# Swapping side chains on a nanobody against a bacterial integrase

Target, an integrase from bacteria (possibly a single domain of it): MTKAETERHLRGIYFEWIRENRDTSEKELSFHGYICHLPNFSAFRFGAARDYQQTAMWVREWNEQLGISS

Starting nanobody binder, numbered sequentially along its chain: QVQLVESGGGLVQTGGSLRLSCAASGRTENVVLMGWFRQAPGKEREFVSSIPIGGDITFYANSVKGRFTISRDNAKNTVYLQMNSLKAEDTAVYYCAAVELKEPGPRAIRAKVYWGQGTQVTVSS

Predicted starting complex, target first:
């Protein structure tokens, strides 16, 4: 996958995942753990940034869009 | 419940090395990721390194890449952080974290994060 495809794919996963995880602490870390568990994780691309840092940036942006504090 | 206990912190001079350990105990069968974060005075807690359980891939913050190595003892539910070429900027409380998926399997969608108490690392010249 490209970075752009990965971002769109993970956004869809996050918007579903957050429905079950609104009260989960540390949403950046817990979502990172969740996606590392997925069987297709090796196909994800995060660009030059490390996958945690890029994932954390995306989660912060998505939380802002959803009106959720982390 | 998962309990995490860090050890191995201390005072060390610039250029020195330390090895941190994080022992996980309790119901650990559903832990999918362990990692290290650190927090320096007046700063937000930042990611250092992580290791997925059952995978080969390890992750590092750019500021520690090439100097720190995360590893796992397959038998002991213990994660290590070998810290080499330490700098003053590495001074912080280091926290171990673990991510548990509460309903493991192909539809495991709920997560919980556990933290250790922290261990102080102080790097002086």

All structures and binding outcomes here come from computation, and none is a laboratory measurement.

## p.Pro52Leu

Pro52, in the binder's CDR2, rests against target Cys36. What happens when the larger, more flexible leucine replaces it?

Result: Predicted affinity falls, so the starting design remains the reference, the best design so far. Leu52 still meets target Cys36, but binder Leu33 loses target His32. Proline's compact, rigid ring may position the loop better.

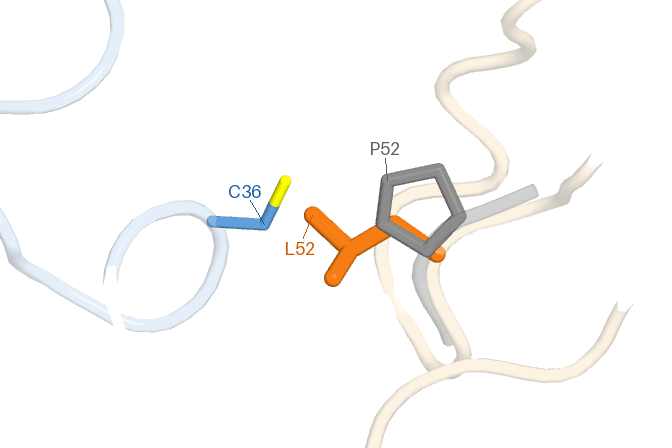
The p.Pro52Leu swap beside target Cys36, with the old side chain in gray, the new one in orange and the target in blue. Dashes in these pictures mark polar contacts in a single prediction; the text counts only contacts that most of the models share.

## p.Phe59Lys

The binder's CDR2 residue Phe59 lies against target Cys36, Phe41 and Asp51. How does a positively charged lysine fare here?

Result: The swap is expected to reduce affinity. Lys59 keeps only target Asp51, while binder Pro52 loses target Cys36 and binder Ala111 loses its hydrogen bond to target Thr24. A charge near the aspartate apparently cannot replace the ring's nonpolar packing.

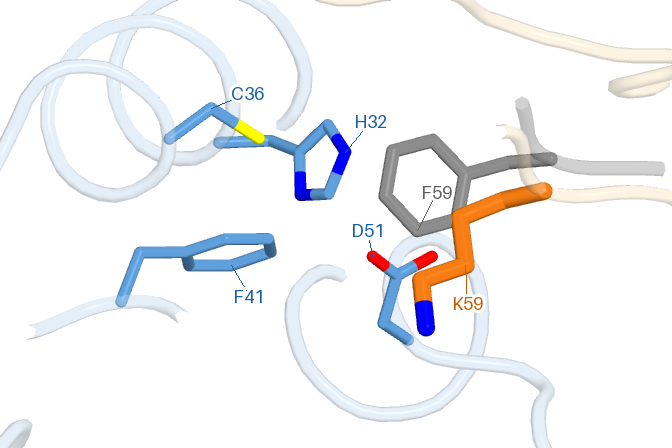
The p.Phe59Lys swap with target His32, Cys36, Phe41 and Asp51.

## p.Leu33Ile and p.Ala111Thr

Binder Leu33 in CDR1 touches target His32 and Gly33, and the backbone of binder Ala111 in CDR3 hydrogen-bonds to target Asn21 and Thr24. What follows when they become isoleucine and threonine?

Result: By the model, this variant is far less likely to bind. No reliable complex emerges, so contacts cannot explain why. Both new side chains branch near the backbone and might crowd a close fit, but either could be responsible.

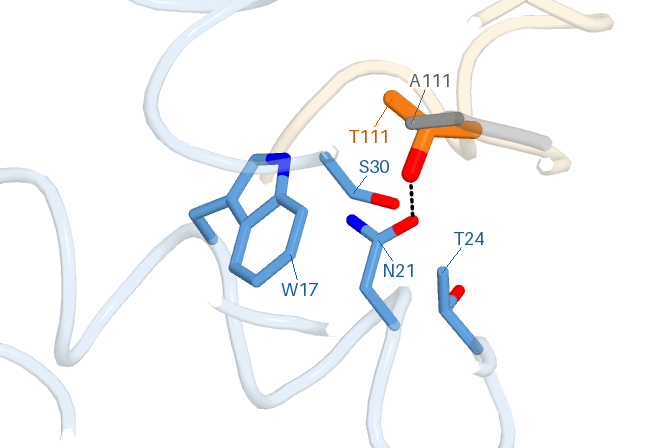
The p.Ala111Thr swap with target Trp17, Asn21, Thr24 and Ser30.

## p.Gly55Arg and p.Ala108Arg

Neither Gly55 in the binder's CDR2 nor Ala108 in its CDR3 touches the target consistently. What does arginine at both positions do?

Result: Predicted affinity rises, and both swaps enter the reference. Arg55 hydrogen-bonds to the backbone of target Cys36, His37 and Leu38, whereas Arg108 only grazes target Tyr34 and His37. Binder Ile109 gains target Trp17, though binder Leu33 and Val99 lose some packing. Arginine suits the exposed carbonyls at a helix end, making Arg55 a plausible contributor, but its effect is not isolated.

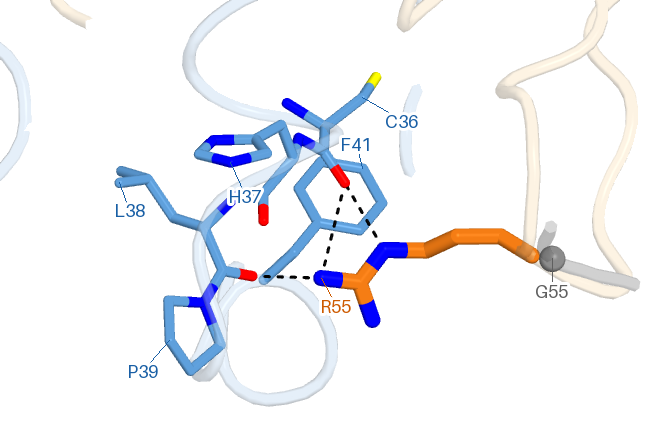
The p.Gly55Arg swap with target Cys36, His37, Leu38, Pro39 and Phe41.

## p.Phe59Tyr

In this reference, binder Phe59 contacts target His32, Cys36, Phe41 and Arg50. What is the effect of tyrosine, which adds a hydroxyl to the ring?

Result: The model rates the variant less likely to bind. Tyr59 touches target Phe41 and Asp51 but leaves His32, Cys36 and Arg50. The polar hydroxyl probably shifts the ring from its preferred seat.

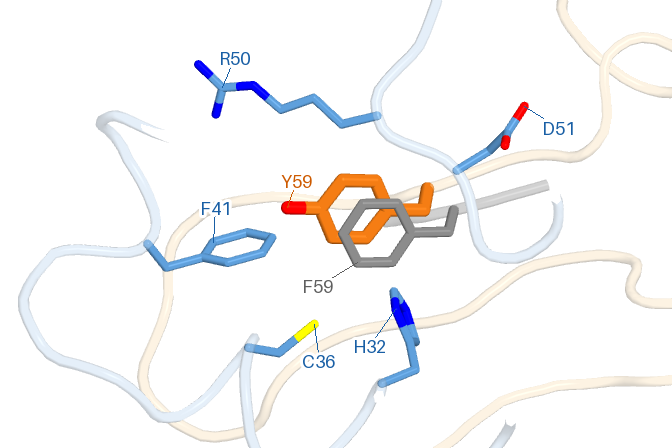
The p.Phe59Tyr swap among target His32, Cys36, Phe41, Arg50 and Asp51.

## p.Pro52Leu and p.Phe59Leu

Binder Pro52 and Phe59 share target Cys36, and Phe59 also reaches target His32, Phe41 and Arg50. How does the design respond to leucine at both sites?

Result: Predicted affinity falls sharply, and the model cannot place the binder with confidence. With no contacts to inspect, one can only suspect that changing both rings disrupts the fit around target Cys36.

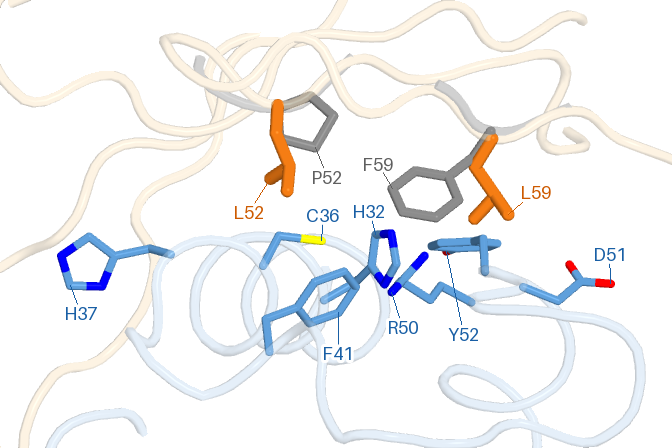
The p.Phe59Leu and p.Pro52Leu swaps, overlaid on the earlier design's pose, near target His32, Cys36, His37 and Phe41.

## p.Leu33Ile and p.Phe59Leu

Binder Leu33 now touches only target Gly33, while binder Phe59 covers target His32, Cys36, Phe41 and Arg50. What comes of isoleucine at 33 and leucine at 59, both still hydrophobic?

Result: The pair is expected to reduce affinity greatly. Ile33 adds target Leu29, but Leu59 meets only target Arg50 and Tyr52. Binder Arg55 also loses its bonds to target His37 and Leu38. Shape seems to matter beyond hydrophobicity, although the swaps' effects cannot be separated.

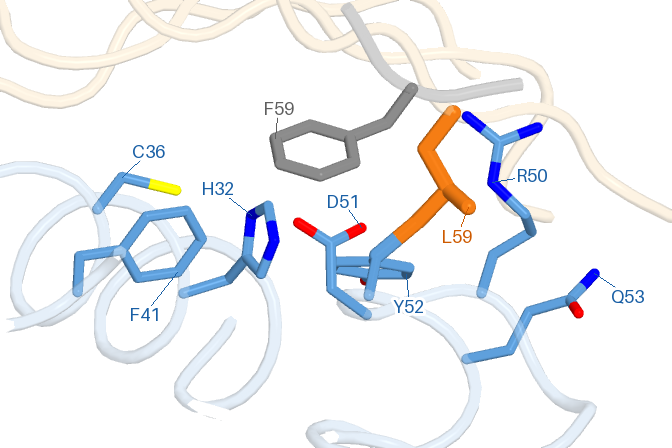
The p.Phe59Leu swap with target residues including His32, Cys36, Phe41, Arg50 and Tyr52.

## p.Arg55Tyr and p.Arg107Val

Binder Arg55 bonds to the target backbone from Cys36 to Leu38, and binder Arg107 in CDR3 brushes target Tyr34 and His37. What if they become tyrosine and valine?

Result: Binding is much less likely, by the model. Tyr55 merely skims target Cys36 through Pro39, and Val107 makes no lasting contact. The lost hydrogen bonds are a likely cause, though removing Arg107 may also count.

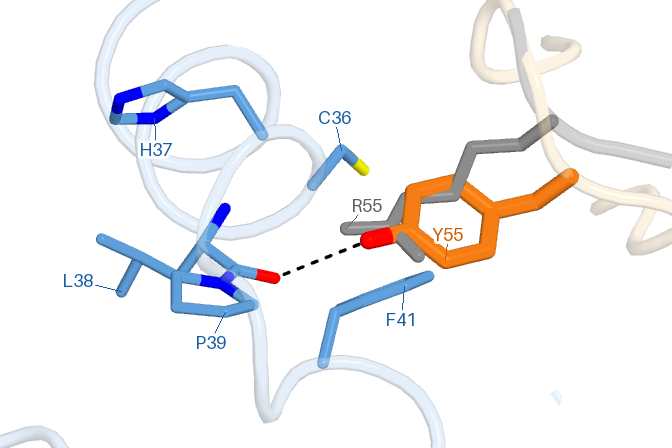
The p.Arg55Tyr swap beside target Cys36, His37, Leu38, Pro39 and Phe41.

## p.Leu101Glu and p.Pro104Ile

In the binder's CDR3, Leu101 leans on target Tyr34 and His37, while Pro104 has no regular partner. How do glutamate at 101 and isoleucine at 104 compare?

Result: Together they are expected to enhance affinity, and both join the reference. Glu101 keeps target Tyr34, and Ile104 reaches target Glu20. Binder Arg108 now forms a salt bridge with that same Glu20, and the backbone of binder Val32 bonds to target His37, though binder Ile109 sheds some contacts. The loop may be settling into a better arrangement, through either swap or both.

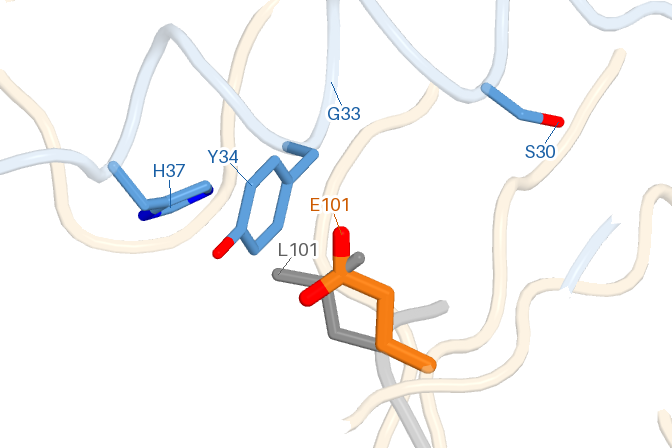
The p.Leu101Glu swap with target Ser30, Gly33, Tyr34 and His37.

## p.Phe59Tyr and p.Val113Thr

Binder Phe59 sits against target His32, Cys36, Phe41 and Asp51, and binder Val113 in CDR3 against target Glu26. What happens when tyrosine and threonine bring a hydroxyl to each site?

Result: Predicted affinity drops steeply. Tyr59 hydrogen-bonds to target Asp51 but loses target Phe41, and Thr113 bonds to target Ser30 and the backbone of target Ser25. Binder Val32 loses its bond to target His37. The new hydrogen bonds may not repay the cost of stripping water from the hydroxyls and disturbing the packing.

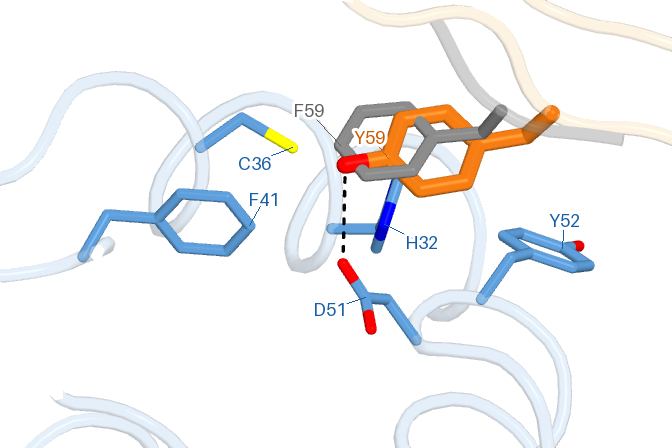
The p.Phe59Tyr swap with target His32, Cys36, Phe41, Asp51 and Tyr52.

## p.Arg108Tyr

Binder Arg108 lies along target Glu20 and forms a salt bridge with it. What does an uncharged tyrosine do in its place?

Result: Predicted affinity is about the same, and the reference keeps arginine. Tyr108 still rests on target Glu20. Binder Leu33 and Ser50 pick up target His32, and binder Glu101 bonds to the backbone of target Tyr34. Perhaps the salt bridge is worth little, or these contacts offset its loss.

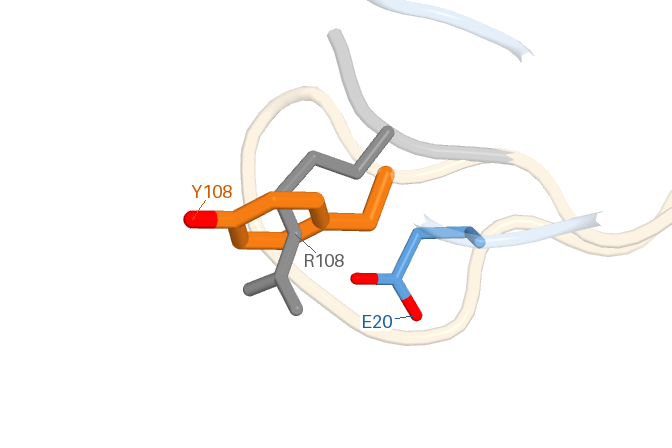
The p.Arg108Tyr swap next to target Glu20.

## p.Phe59Gln and p.Arg110His

Binder Phe59 contacts target His32, Cys36, Phe41 and Asp51. Binder Arg110 in CDR3 holds target Glu20 through a salt bridge and a hydrogen bond to its backbone. How do glutamine at 59 and histidine at 110 fare?

Result: The variant is less likely to bind, according to the model. Gln59 hydrogen-bonds to target Asp51 and Tyr52, and His110 to target Asp23 and Thr24. These polar links apparently fall short of the aromatic packing and charge pairing they replace.

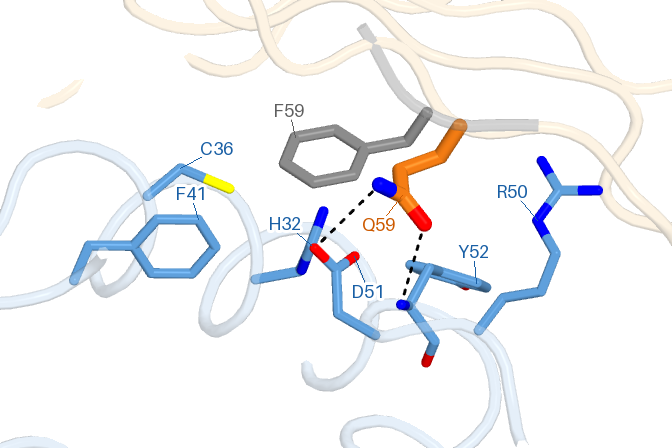
The p.Phe59Gln swap among target His32, Cys36, Phe41, Arg50, Asp51 and Tyr52.

## p.Met34Arg

Met34, in the binder's CDR1, makes no consistent contact with the target. What is the effect of arginine here?

Result: The swap is expected to enhance affinity and is carried into the reference. Arg34 has no lasting target contact either, but binder Leu33 now touches target His32 and binder Ser50 hydrogen-bonds to it. The effect seems indirect, and the contacts do not reveal how it arises.

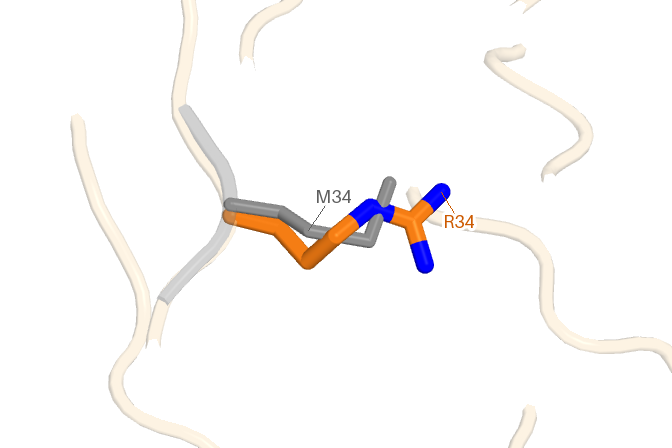
The p.Met34Arg swap, with no target residue near enough to be drawn.

## p.Ile53Ser and p.Val99Phe

Binder Ile53 in CDR2 only brushes target His37, while binder Val99 in CDR3 sits on target Leu29 and Ser30. What follows from a smaller serine at 53 and a larger phenylalanine at 99?

Result: Predicted affinity falls a long way, and no dependable binding arrangement is found. Phenylalanine may be too bulky against the target helix, but there are no contacts to confirm this or to rule out the serine.

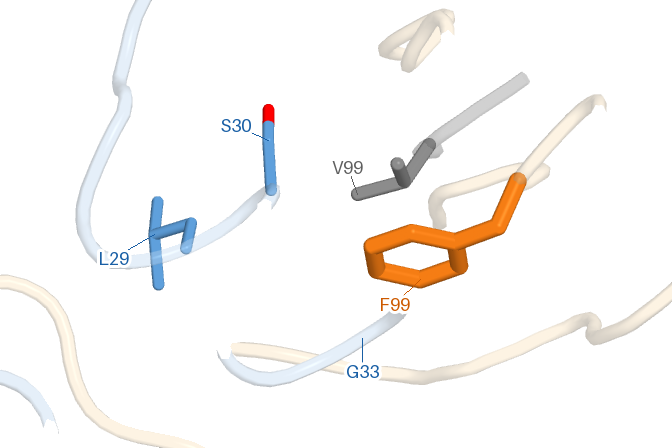
The p.Val99Phe swap with target Leu29, Ser30 and Gly33.

## p.Ser50Pro

Ser50, in the binder's CDR2, hydrogen-bonds to target His32. How does proline perform there?

Result: The model finds binding far less likely. Pro50 makes no stable contact, binder Leu33 loses target His32, and binder Phe59 trades target Cys36 and Phe41 for target Tyr52. Proline removes both the hydroxyl and the backbone amide hydrogen, and probably distorts the strand that supports these contacts.

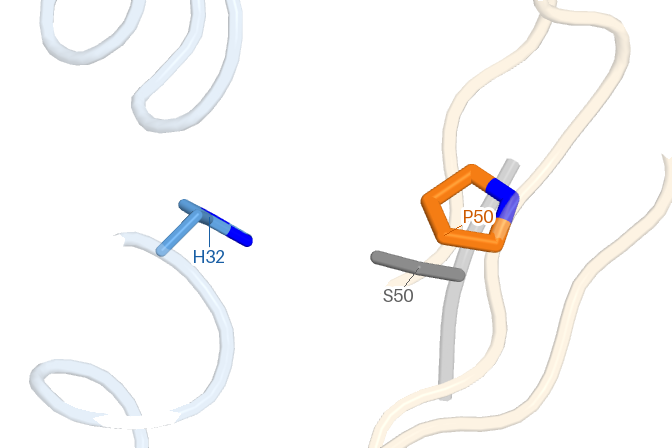
The p.Ser50Pro swap beside target His32.

## p.Ser50Glu and p.Phe59Met

Binder Ser50 and Phe59 both engage target His32, with the ring also covering target Cys36, Phe41 and Asp51. What happens with glutamate at 50 and methionine at 59?

Result: A large fall in affinity is predicted. Glu50 still bonds to target His32 but brings its negative charge close to target Asp51. Met59 misses target Cys36 and Phe41. Charge repulsion and reduced packing could both contribute.

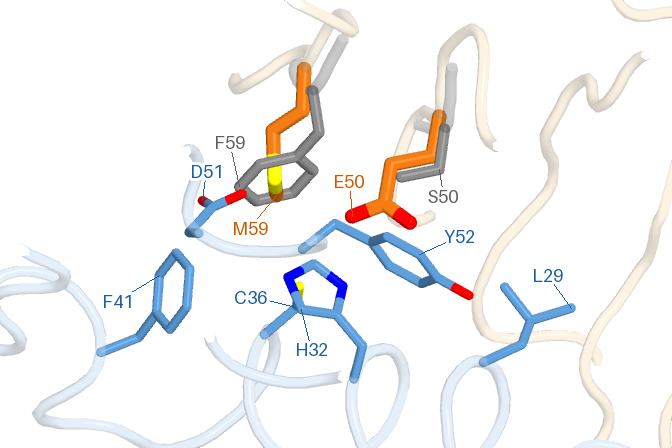
The p.Phe59Met and p.Ser50Glu swaps with target Leu29, His32, Cys36, Phe41, Asp51 and Tyr52.

## p.Val113Ile

Binder Val113 lies against target Glu26 and Leu29. What difference does isoleucine's extra carbon make?

Result: It is expected to reduce affinity substantially. Ile113 adds target Ser30, but binder Trp115 loses target Leu29, and binder Leu33 and Ser50 part from target His32. The site appears tight enough that a little extra bulk displaces other contacts.

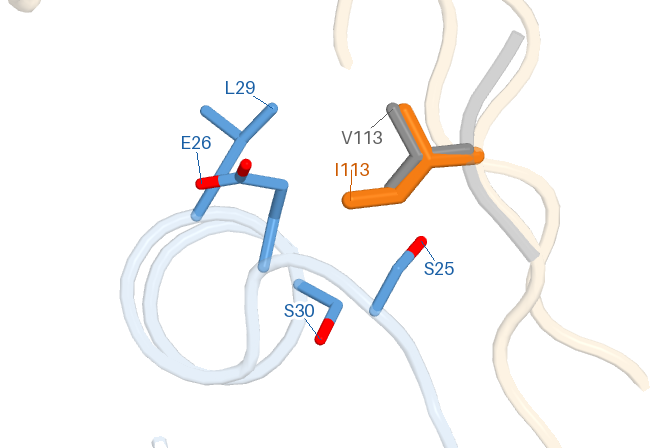
The p.Val113Ile swap with target Ser25, Glu26, Leu29 and Ser30.

## p.Arg55Gly and p.Glu101Leu

Binder Arg55 bonds to the backbone of target Cys36 and rests on target His37, while binder Glu101 touches target Tyr34. What if both return to their starting residues, glycine and leucine?

Result: Predicted affinity falls markedly, and the reference stands. Leu101 touches target Tyr34 and His37, but Gly55 has no steady partner, and binder Val32 and Ser50 lose their hydrogen bonds to the target. This fits a useful role for Arg55, without isolating it.

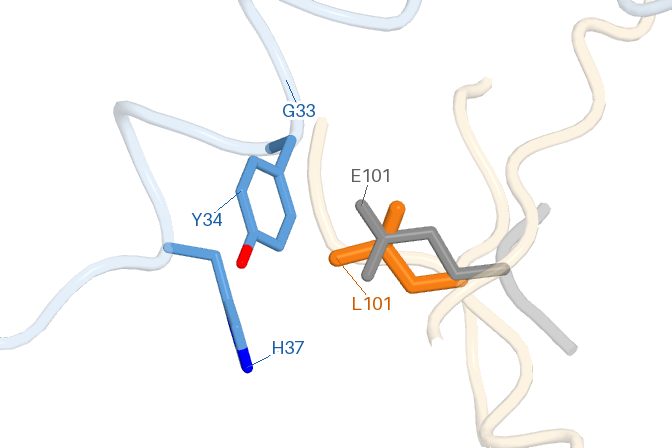
The p.Glu101Leu swap with target Gly33, Tyr34 and His37.

## The final design and what this target wants

The best design carries p.Met34Arg, p.Gly55Arg, p.Leu101Glu, p.Pro104Ile and p.Ala108Arg. By the model, it is far more likely to bind than the starting nanobody, and its interface is predicted with confidence.

Final sequence: QVQLVESGGGLVQTGGSLRLSCAASGRTENVVLRGWFRQAPGKEREFVSSIPIGRDITFYANSVKGRFTISRDNAKNTVYLQMNSLKAEDTAVYYCAAVEEKEIGPRRIRAKVYWGQGTQVTVSS

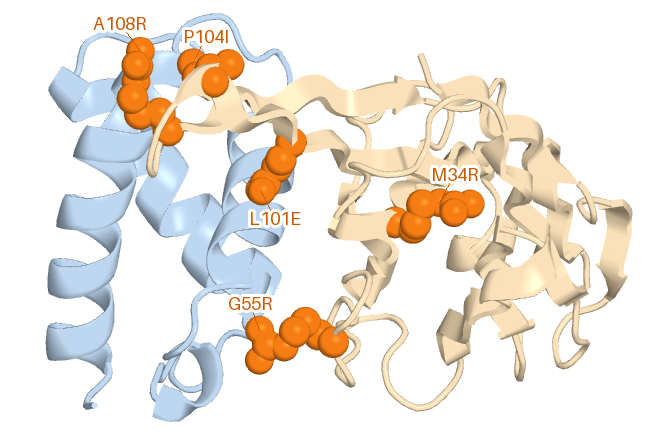
The whole final complex, with the target in pale blue, the binder in pale orange and the side chains that differ from the start as orange spheres.

The predictions favor a close, largely nonpolar fit along the target helix that bears Leu29 through His37. Binder Leu33, Pro52, Val99 and Val113 line it, while framework Phe37, Phe47 and Trp115 cover target Leu29 and Tyr52 between them. Binder position 59 does best with phenylalanine against target His32, Cys36 and Phe41, since every variant replacing it has lower predicted affinity. At binder position 50, a small serine suits target His32.

Around this core, the predictions favor binder Arg55 reaching the target backbone near Cys36, and retain the salt bridges from binder Arg110 to target Glu20 and binder Arg45 to target Glu26. The binder's CDR3 backbone bonds to target Asn21 and Thr24. Binder Glu101 and Ile104 are favored as a pair, Arg34 seems to help indirectly, and position 108 accepts arginine or tyrosine.

On the binder, the predictions argue against leucine at 52, proline at 50, extra bulk at 113 and even an added hydroxyl at 59. Paired swaps also cast doubt on a large ring at 99, a hydroxyl at 113 and a negative charge near target Asp51. Added hydrogen bonds look like a poor trade when they cost the core its packing.